Client: The target is an FeS cluster biogenesis domain-containing protein from Bacillales.

Target sequence: MIITPYAAARLSWMIADEPDADKLGIRLIMTTTGCGSYTYSIAITEKDESDRELDVRGIRLFYKHTEEDQLAGILIDCDAATNRFSISHSLPLQTDCPHIN

Starting nanobody, numbered sequentially along the chain: QVQLQESGGGLVQAGGSLRLSCTTSGFTFSSYMISWFRQAPGEEREFVGAITWRRGKTDYADSVKGRFTISRDNAKNTFYLQMNSLKTEDTAVYYCAKYVIDRDRGGLGSQQYWGQGTQVTVSS

Here is the predicted structure of the unmutated complex.
């Protein structure tokens, strides 16, 4: 997993704005949008007891053991011209279409 | 629903000052930052500066450091861009934008909220 320097600085900056910043890290939320499509988002959260923790450029990432393989290909970037975050995966997950069930 | 409204743009002579306002409305329940951007005709959009809402930490582009100041009034849900020592190169449409991270829900997308922009023109 990669977080670019500008993205890490912005995440750290927003986390430091929270009163409980010392307990906080990020979690990636993956949502399917249809056949072969995924949306990722970033949540600021505390670590729960079942979480594993990774430090990526000074950002604490909390994740479930079952998510570990997915993290390897994730890139978190932030466009300095818009301050817009983007989350991409170099090896997209494969899913079956729902009507095959 | 969240809305952003910029105001305070206008015509000003070089060396002068102007204060822009960005008023937010709608429900908020997490951390966010307000950013200012500007764009002149035929040019790329440029980051100007940003402020966090709880602690009011600021960050500025090198081109405006020492001349521009971002502040807030929490009671009015309003953020300000104070522009001093204006130059003709500061002529642009100025935009505010709001980015939100919700606790435990995820909230950073490719875009959250943008204002319509306000024109600033600096004459020599």
């Amino acid at each position: 997993m990669i977080i670019t320097p500008y993205a890490a600085a912005r995440l750290s900056w927003m986390i430091a704005d929270e009163p409980d910043a010392d307990k906080l890290g990020i979690r990636l939320i993956m949502t399917t949008t249809g056949c072969g499509s995924y949306t990722y988002s970033i949540a600021i959260t505390e670590k729960d007891e079942s979480d594993r923790e990774l430090d990526v450029r000074g950002i604490r990432l909390f994740y479930k053991h079952t998510e570990e393989d997915q993290l390897a290909g994730i890139l978190i970037d932030c466009d300095a011209a818009t301050n817009r975050f983007s989350i991409s995966h170099s090896l997209p997950l494969q899913t079956d279409c729902p009507h095959i069930n | 629903q969240v809305q952003l409204q910029e105001s305070g743009g206008g015509l000003v002579q070089a060396g002068g000052s102007l204060r822009l306002s960005c008023t937010t409305s709608g429900f908020t329940f997490s951390s966010y930052m307000i950013s200012w951007f500007r764009q002149a005709p035929g040019e790329e959009r440029e980051f100007v500066g940003a402020i966090t809402w709880r602690r009011g930490k600021t960050d500025y582009a090198d081109s405006v450091k020492g001349r521009f100041t971002i502040s807030r009034d929490n009671a009015k849900n309003t953020f300000y861009l104070q522009m001093n020592s204006l130059k003709t190169e500061d002529t642009a449409v100025y935009y505010c934008a709001k980015y939100v991270i919700d606790r435990d829900r995820g909230g950073l997308g490719s875009q959250q909220y943008w204002g319509q922009g306000t024109q600033v023109t600096v004459s020599s």

Consultant: The structures and binding effects here are all computed predictions, and experiments might show something different.

Client: What does T52K do in the nanobody's CDR2?

Consultant: Predicted affinity decreases. Binder Thr52 rests against target Trp13 and Asp17 and hydrogen-bonds to Asp17. Lysine trades that bond for one to the target's Met14 backbone and a salt bridge with Glu18. Other contacts form too, but binder Met33 and Ser35 lose hold of target Asn83, suggesting that the longer side chain shifts the fit. Threonine stays.

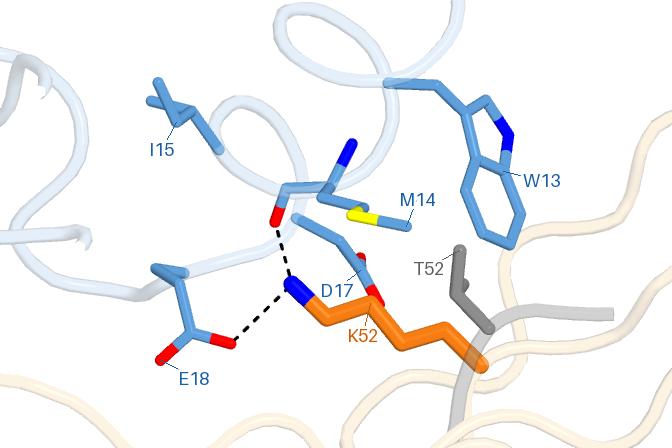
T52K near target Trp13, Met14, Asp17 and Glu18, with the old side chain gray, the new one orange and target residues blue. The close-ups each come from a single predicted structure, whose polar contacts are dashed; the text counts only contacts that most of the models share.

Client: How about M33V/G56V/D102I/R103P?

Consultant: That is a large predicted loss, with no reliable bound structure. Valine shortens binder Met33, which lies against target Trp13, Met14 and Asn83. In CDR3, proline removes the charge that pairs Arg103 with target Glu18 and Asp20. Either could matter, while binder positions 56 and 102 start with only marginal contact.

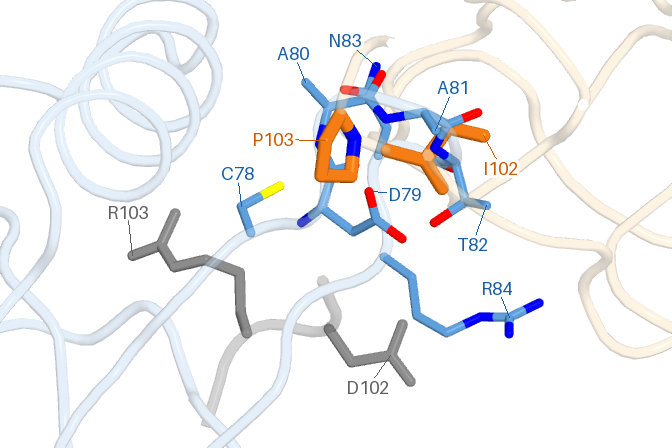
R103P and D102I laid onto the earlier pose, with target residues Cys78 to Arg84.

Client: And I51V/W53Y/R54Y/R103S?

Consultant: It comes out far behind in the prediction, and its placement is uncertain. Binder Ile51 and Trp53 only graze the target, but Arg54 and Arg103 both form salt bridges with target Glu18. Removing positive charge beside that acidic patch is a plausible cause.

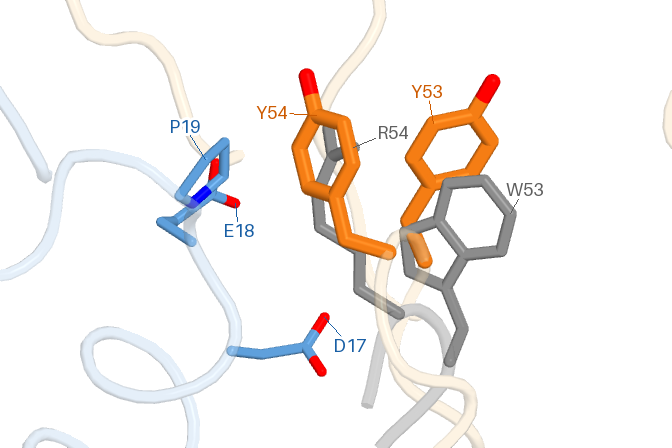
R54Y and W53Y beside target Asp17, Glu18 and Pro19.

Client: What happens with I51P/Y99R?

Consultant: The pair is predicted to be severely damaging. Binder Ile51 only brushes target Trp13, as Tyr99 does Met14 and Asn83, and no dependable pose emerges, so contacts explain little. Proline might distort the strand leading into CDR2.

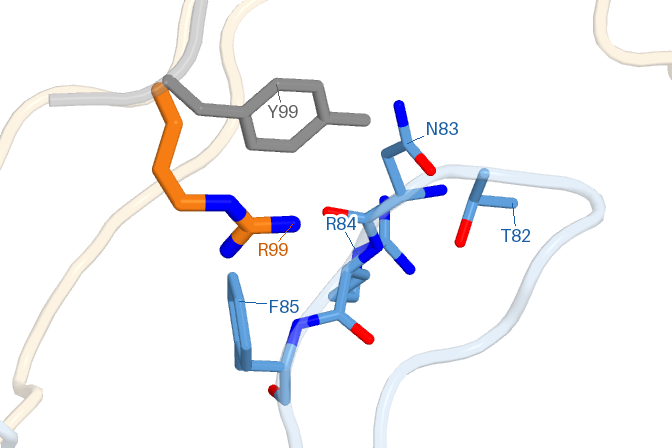
Y99R laid onto the earlier pose, near target Thr82 to Phe85.

Client: What about R54M/D102W?

Consultant: Predicted affinity decreases sharply, leaving no trustworthy arrangement to inspect. Methionine cannot reproduce binder Arg54's salt bridge with target Glu18. Tryptophan also adds bulk where binder Asp102 skims target Ala43 and Ile44. Their effects cannot be separated.

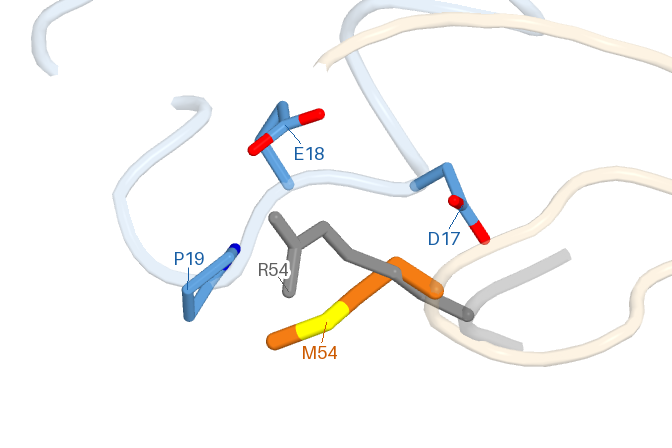
R54M beside target Asp17, Glu18 and Pro19.

Client: How does D59N/G109N fare?

Consultant: It is predicted to diminish binding greatly, and the complex is poorly defined. Neutral asparagine gives up binder Asp59's salt bridge with target Arg10. Binder Gly109 has no lasting target contact, though its flexibility may help shape CDR3.

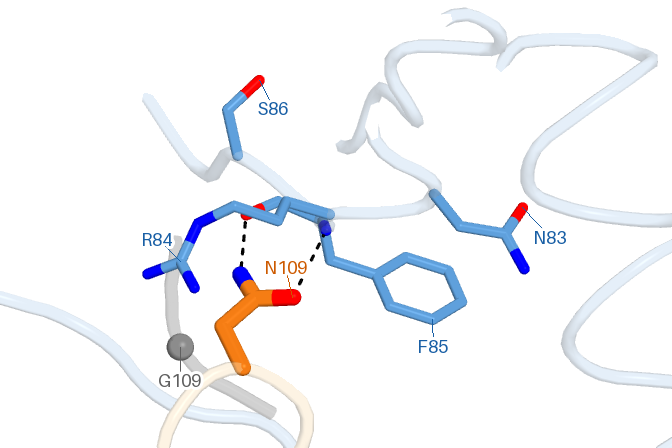
G109N near target Asn83 to Ser86.

Client: And D59G/G106P?

Consultant: This candidate also falls far behind in the prediction, without a settled pose. The acid facing target Arg10 disappears again, while proline constrains a CDR3 position that has no consistent target contact. The recurrence suggests that binder Asp59 matters, but neither candidate isolates it.

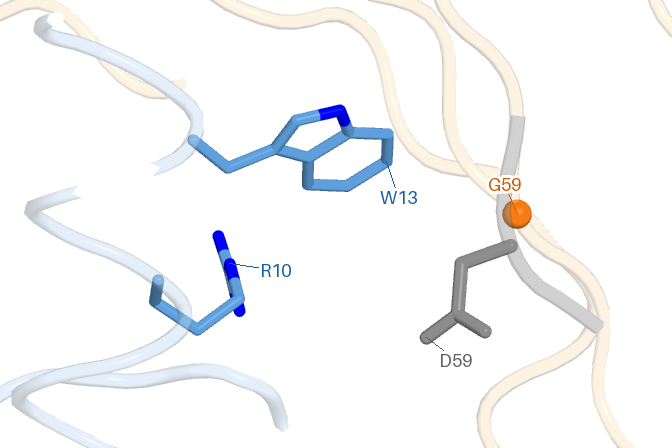
D59G beside target Arg10 and Trp13.

Client: What comes of S31Y/R54D/R55E/G109I?

Consultant: A heavy predicted loss, so the start remains the best design so far. Binder Arg54 and Arg55 grip the target stretch from Ala16 to Pro19, and Ser31 hydrogen-bonds to target Glu18. Acids replacing those arginines would probably repel target Asp17 and Glu18, although there is no reliable structure to confirm it.

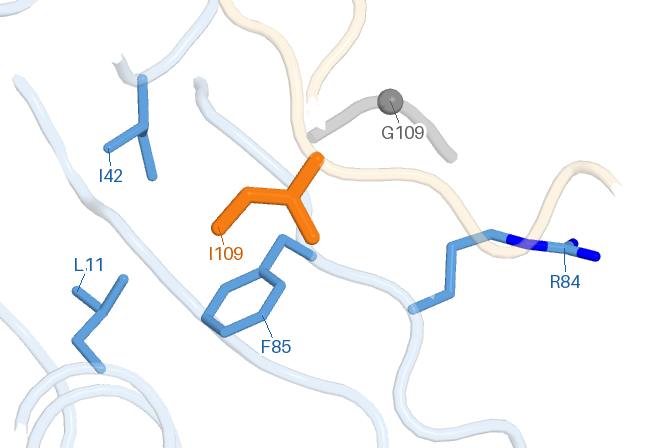
G109I laid onto the earlier pose, near target Leu11, Ile42, Arg84 and Phe85.

Client: What about R105P/S110Y in CDR3?

Consultant: Predicted affinity increases greatly. Before, binder Arg105 hardly reaches target Ile29, and Ser110 has no stable partner. Now Pro105 sits against target Arg27 and Thr45. Tyr110 lies against target Phe85 and hydrogen-bonds to that residue's backbone, while its own backbone bonds to target Ser41 and Ile42. Both mutations seem to anchor a loosely engaged part of the loop, and both carry forward.

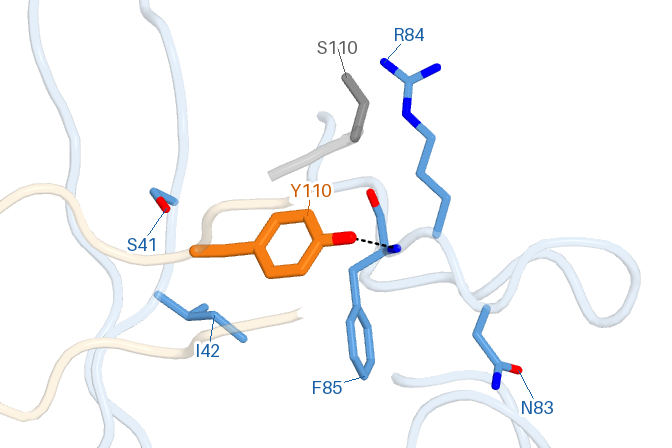
S110Y near target Ser41, Ile42 and Phe85, with the old binder laid onto the new pose.

Client: On that background, what does Y99N do?

Consultant: It is predicted to be advantageous and is kept. Binder Tyr99 touches target Asn83 and hydrogen-bonds to the Thr82 backbone, whereas asparagine bonds to the Asn83 backbone. Framework Phe37 takes over from Phe47 against target Ala81 and Asn83, and binder Tyr110 gains contact with target Arg84. The smaller side chain may let this target loop settle more snugly.

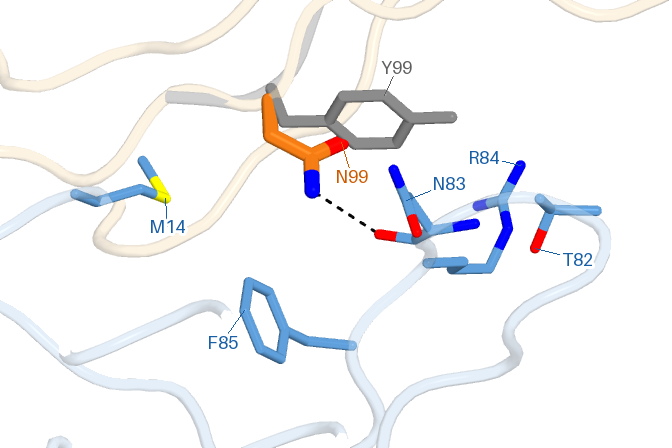
Y99N among target Met14 and Thr82 to Phe85.

Client: And R103S alone?

Consultant: It brings a large predicted loss, with no convincing bound pose. Binder Arg103 forms salt bridges with target Glu18 and Asp20 while lying against Leu24 and Ile44. Serine offers neither the charge nor the reach. This single mutation suggests that losing Arg103 also contributes to the earlier results involving that position.

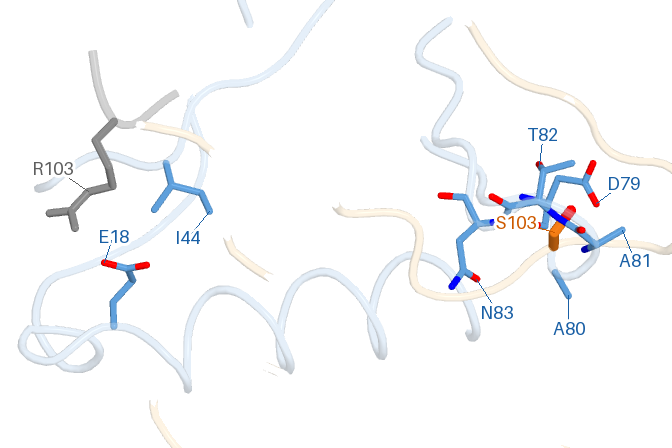
R103S laid onto the earlier pose, with target Glu18, Ile44 and Asp79 to Asn83.

Client: How does S30N/S35D/R54L/G56R compare?

Consultant: It comes out behind the best design so far in the prediction. Binder Leu54 keeps the backbone bond to target Asp17 but loses the Glu18 salt bridge. Binder Asp35 still bonds to target Asn83 and now pairs with Arg10, while binder Asp59 loses that pairing, so the new bridge may be merely an exchange. Binder positions 30 and 56 remain peripheral. Since a pose survives here, losing Arg54 need not by itself undo the modelled complex.

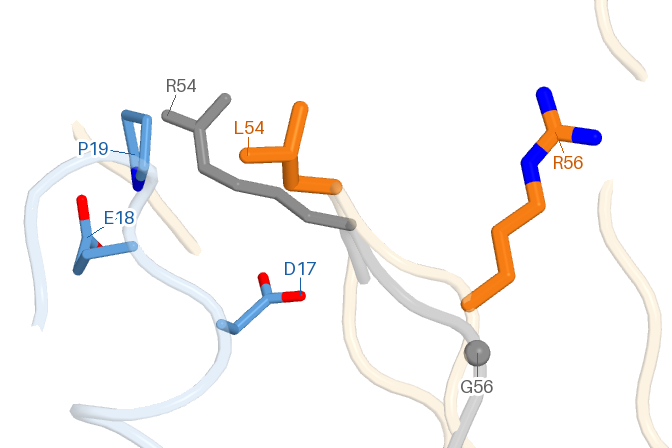
R54L and G56R beside target Asp17, Glu18 and Pro19.

Client: What happens with S31A/Y32F/M33F/D102P?

Consultant: The set is predicted to boost binding, and all four carry forward. In CDR1, Ala31 touches target Glu18 without serine's hydrogen bond, and Phe32 stays marginal. Phe33 retains methionine's contacts with target Trp13, Met14 and Asn83, though not Arg10. Binder Pro102 preserves the backbone bond to target Ile44. With no new partners, the contacts do not explain the gain; a better-fitting ring or a stiffer CDR3 might.

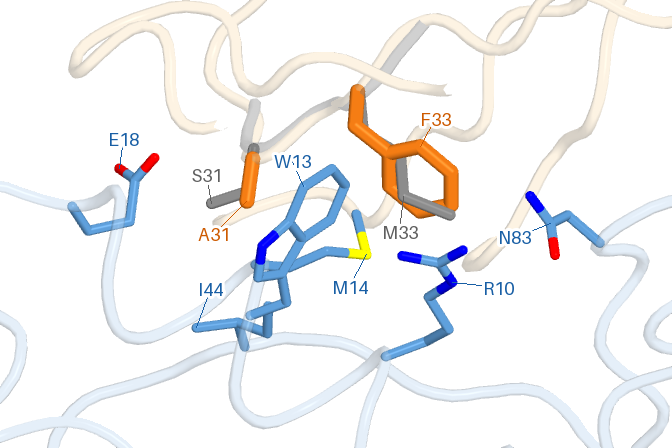
M33F and S31A near target Trp13, Met14, Glu18 and Asn83.

Client: And T52W/D59Y/P102D/Y110L?

Consultant: Predicted affinity decreases steeply, and the binder has no clear placement. Tryptophan may crowd Thr52's spot beside target Trp13 and Asp17, tyrosine removes the charge facing target Arg10, and leucine lacks the ring and hydroxyl that meet target Phe85. Binder position 102 simply returns to aspartate. No one mutation can take the blame.

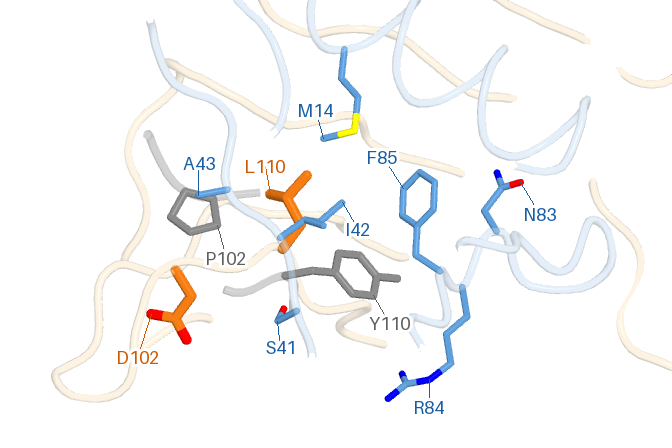
Y110L and P102D laid onto the earlier pose, near target Ser41 to Ala43 and Asn83 to Phe85.

Client: What does K57R do?

Consultant: It is predicted to be tolerated, with essentially no change. Either side chain leans on target Trp13 from CDR2, as might be expected of two long, positively charged residues beside an aromatic ring. Lysine stays.

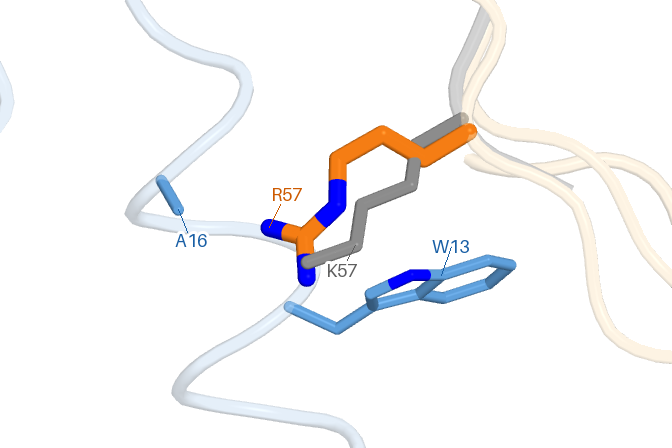
K57R beside target Trp13 and Ala16.

Client: How about L108N?

Consultant: The prediction comes out about level. Leucine and asparagine alike only skim target Ser41, so side-chain polarity at this CDR3 position appears to matter little. Leucine is retained.

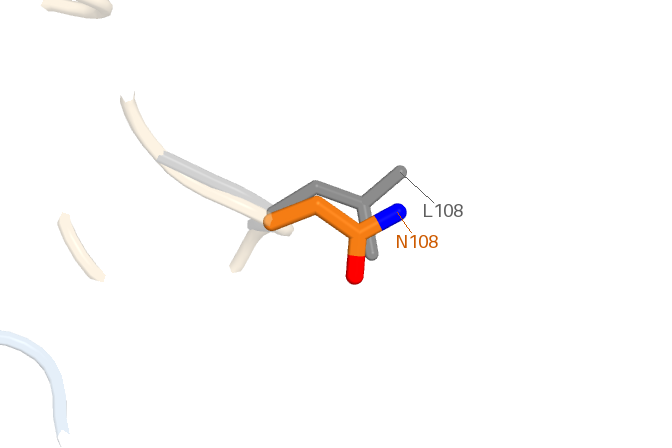
L108N, with no target residue close enough to be drawn.

Client: What is the effect of T58L/Y110Q?

Consultant: It is predicted to be highly damaging. Binder position 58 stays at the fringe of target Trp13, but Gln110 keeps none of tyrosine's contacts with target Ser41, Ile42, Arg84 and Phe85. Binder Ala31, Ser35 and Arg55 also lose contacts. Y110Q is the likelier cause, though not isolated: the ring may hold the backbone where it can hydrogen-bond.

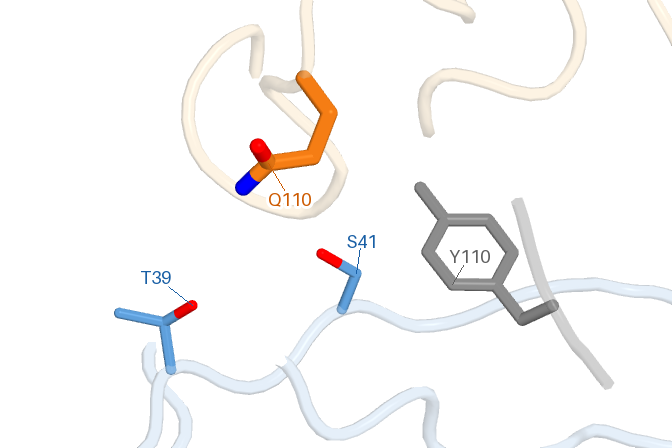
Y110Q near target Thr39 and Ser41, with the old binder laid onto the new pose.

Client: And A31F/F33Y/N99V/G107R?

Consultant: That is a predicted loss. Binder Phe31 extends to target Leu24 and Ile44, Val99 meets target Phe85, and position 107 remains marginal. However, Tyr33 loses target Asn83, and binder Arg103 gives up target Glu18 and Leu24 while gaining a salt bridge with Glu46. Phe31 may be intruding on that arginine's space, so added contacts could be displacing more useful ones.

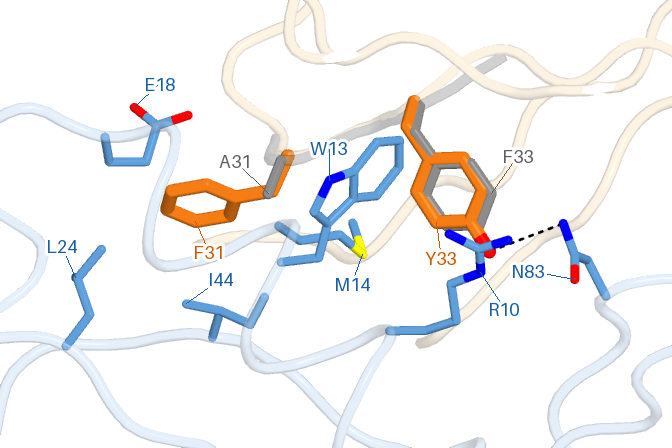
F33Y and A31F near target Trp13, Met14, Glu18, Leu24, Ile44 and Asn83.

Client: Which design is best overall?

Consultant: The one carrying S31A/Y32F/M33F/Y99N/D102P/R105P/S110Y. It comes out far ahead of the start in the prediction, with a confidently modelled interface.

Its sequence is: QVQLQESGGGLVQAGGSLRLSCTTSGFTFSAFFISWFRQAPGEEREFVGAITWRRGKTDYADSVKGRFTISRDNAKNTFYLQMNSLKTEDTAVYYCAKNVIPRDPGGLGYQQYWGQGTQVTVSS

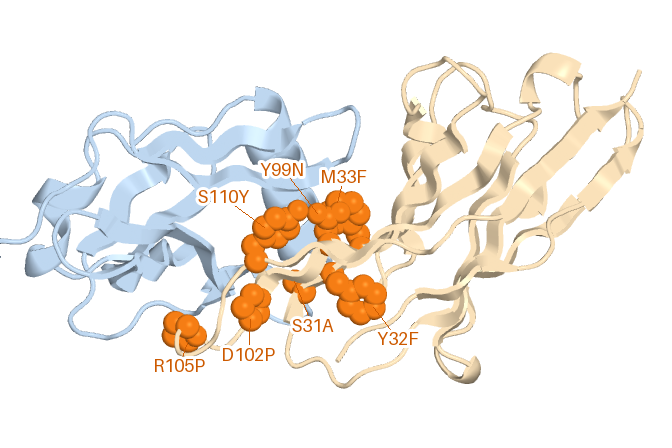
The final complex, with the target pale blue, the binder pale orange and side chains that differ from the start as orange spheres.

Client: So what does this target want from a binder?

Consultant: The predictions favor positive charge around target Asp17, Glu18 and Asp20. The clearest case is binder Arg103, whose long side chain also reaches hydrophobic neighbors; Arg54 and Arg55 have support only from combined mutations. Along the target helix, they favor a compact hydrogen-bonding Thr52, a hydrophobic residue such as Phe33 against target Trp13 and Met14, either lysine or arginine at 57, and probably an acid at 59 facing target Arg10.

In CDR3, they favor a small polar Asn99 over tyrosine, and Pro105 together with an aromatic Tyr110 against target Phe85. Binder Ile101 and Pro102 line the target strand around Ile44, while Ser35, Phe37, Gln112 and Trp114 hold the target's Ala81 to Arg84 stretch.

They argue against shortening Arg103 or placing lysine at 52. Less certainly, because the mutations come in groups, they disfavor acids at 54 and 55, bulky rings at 31, and replacing Asp59, Gly109 or Tyr110.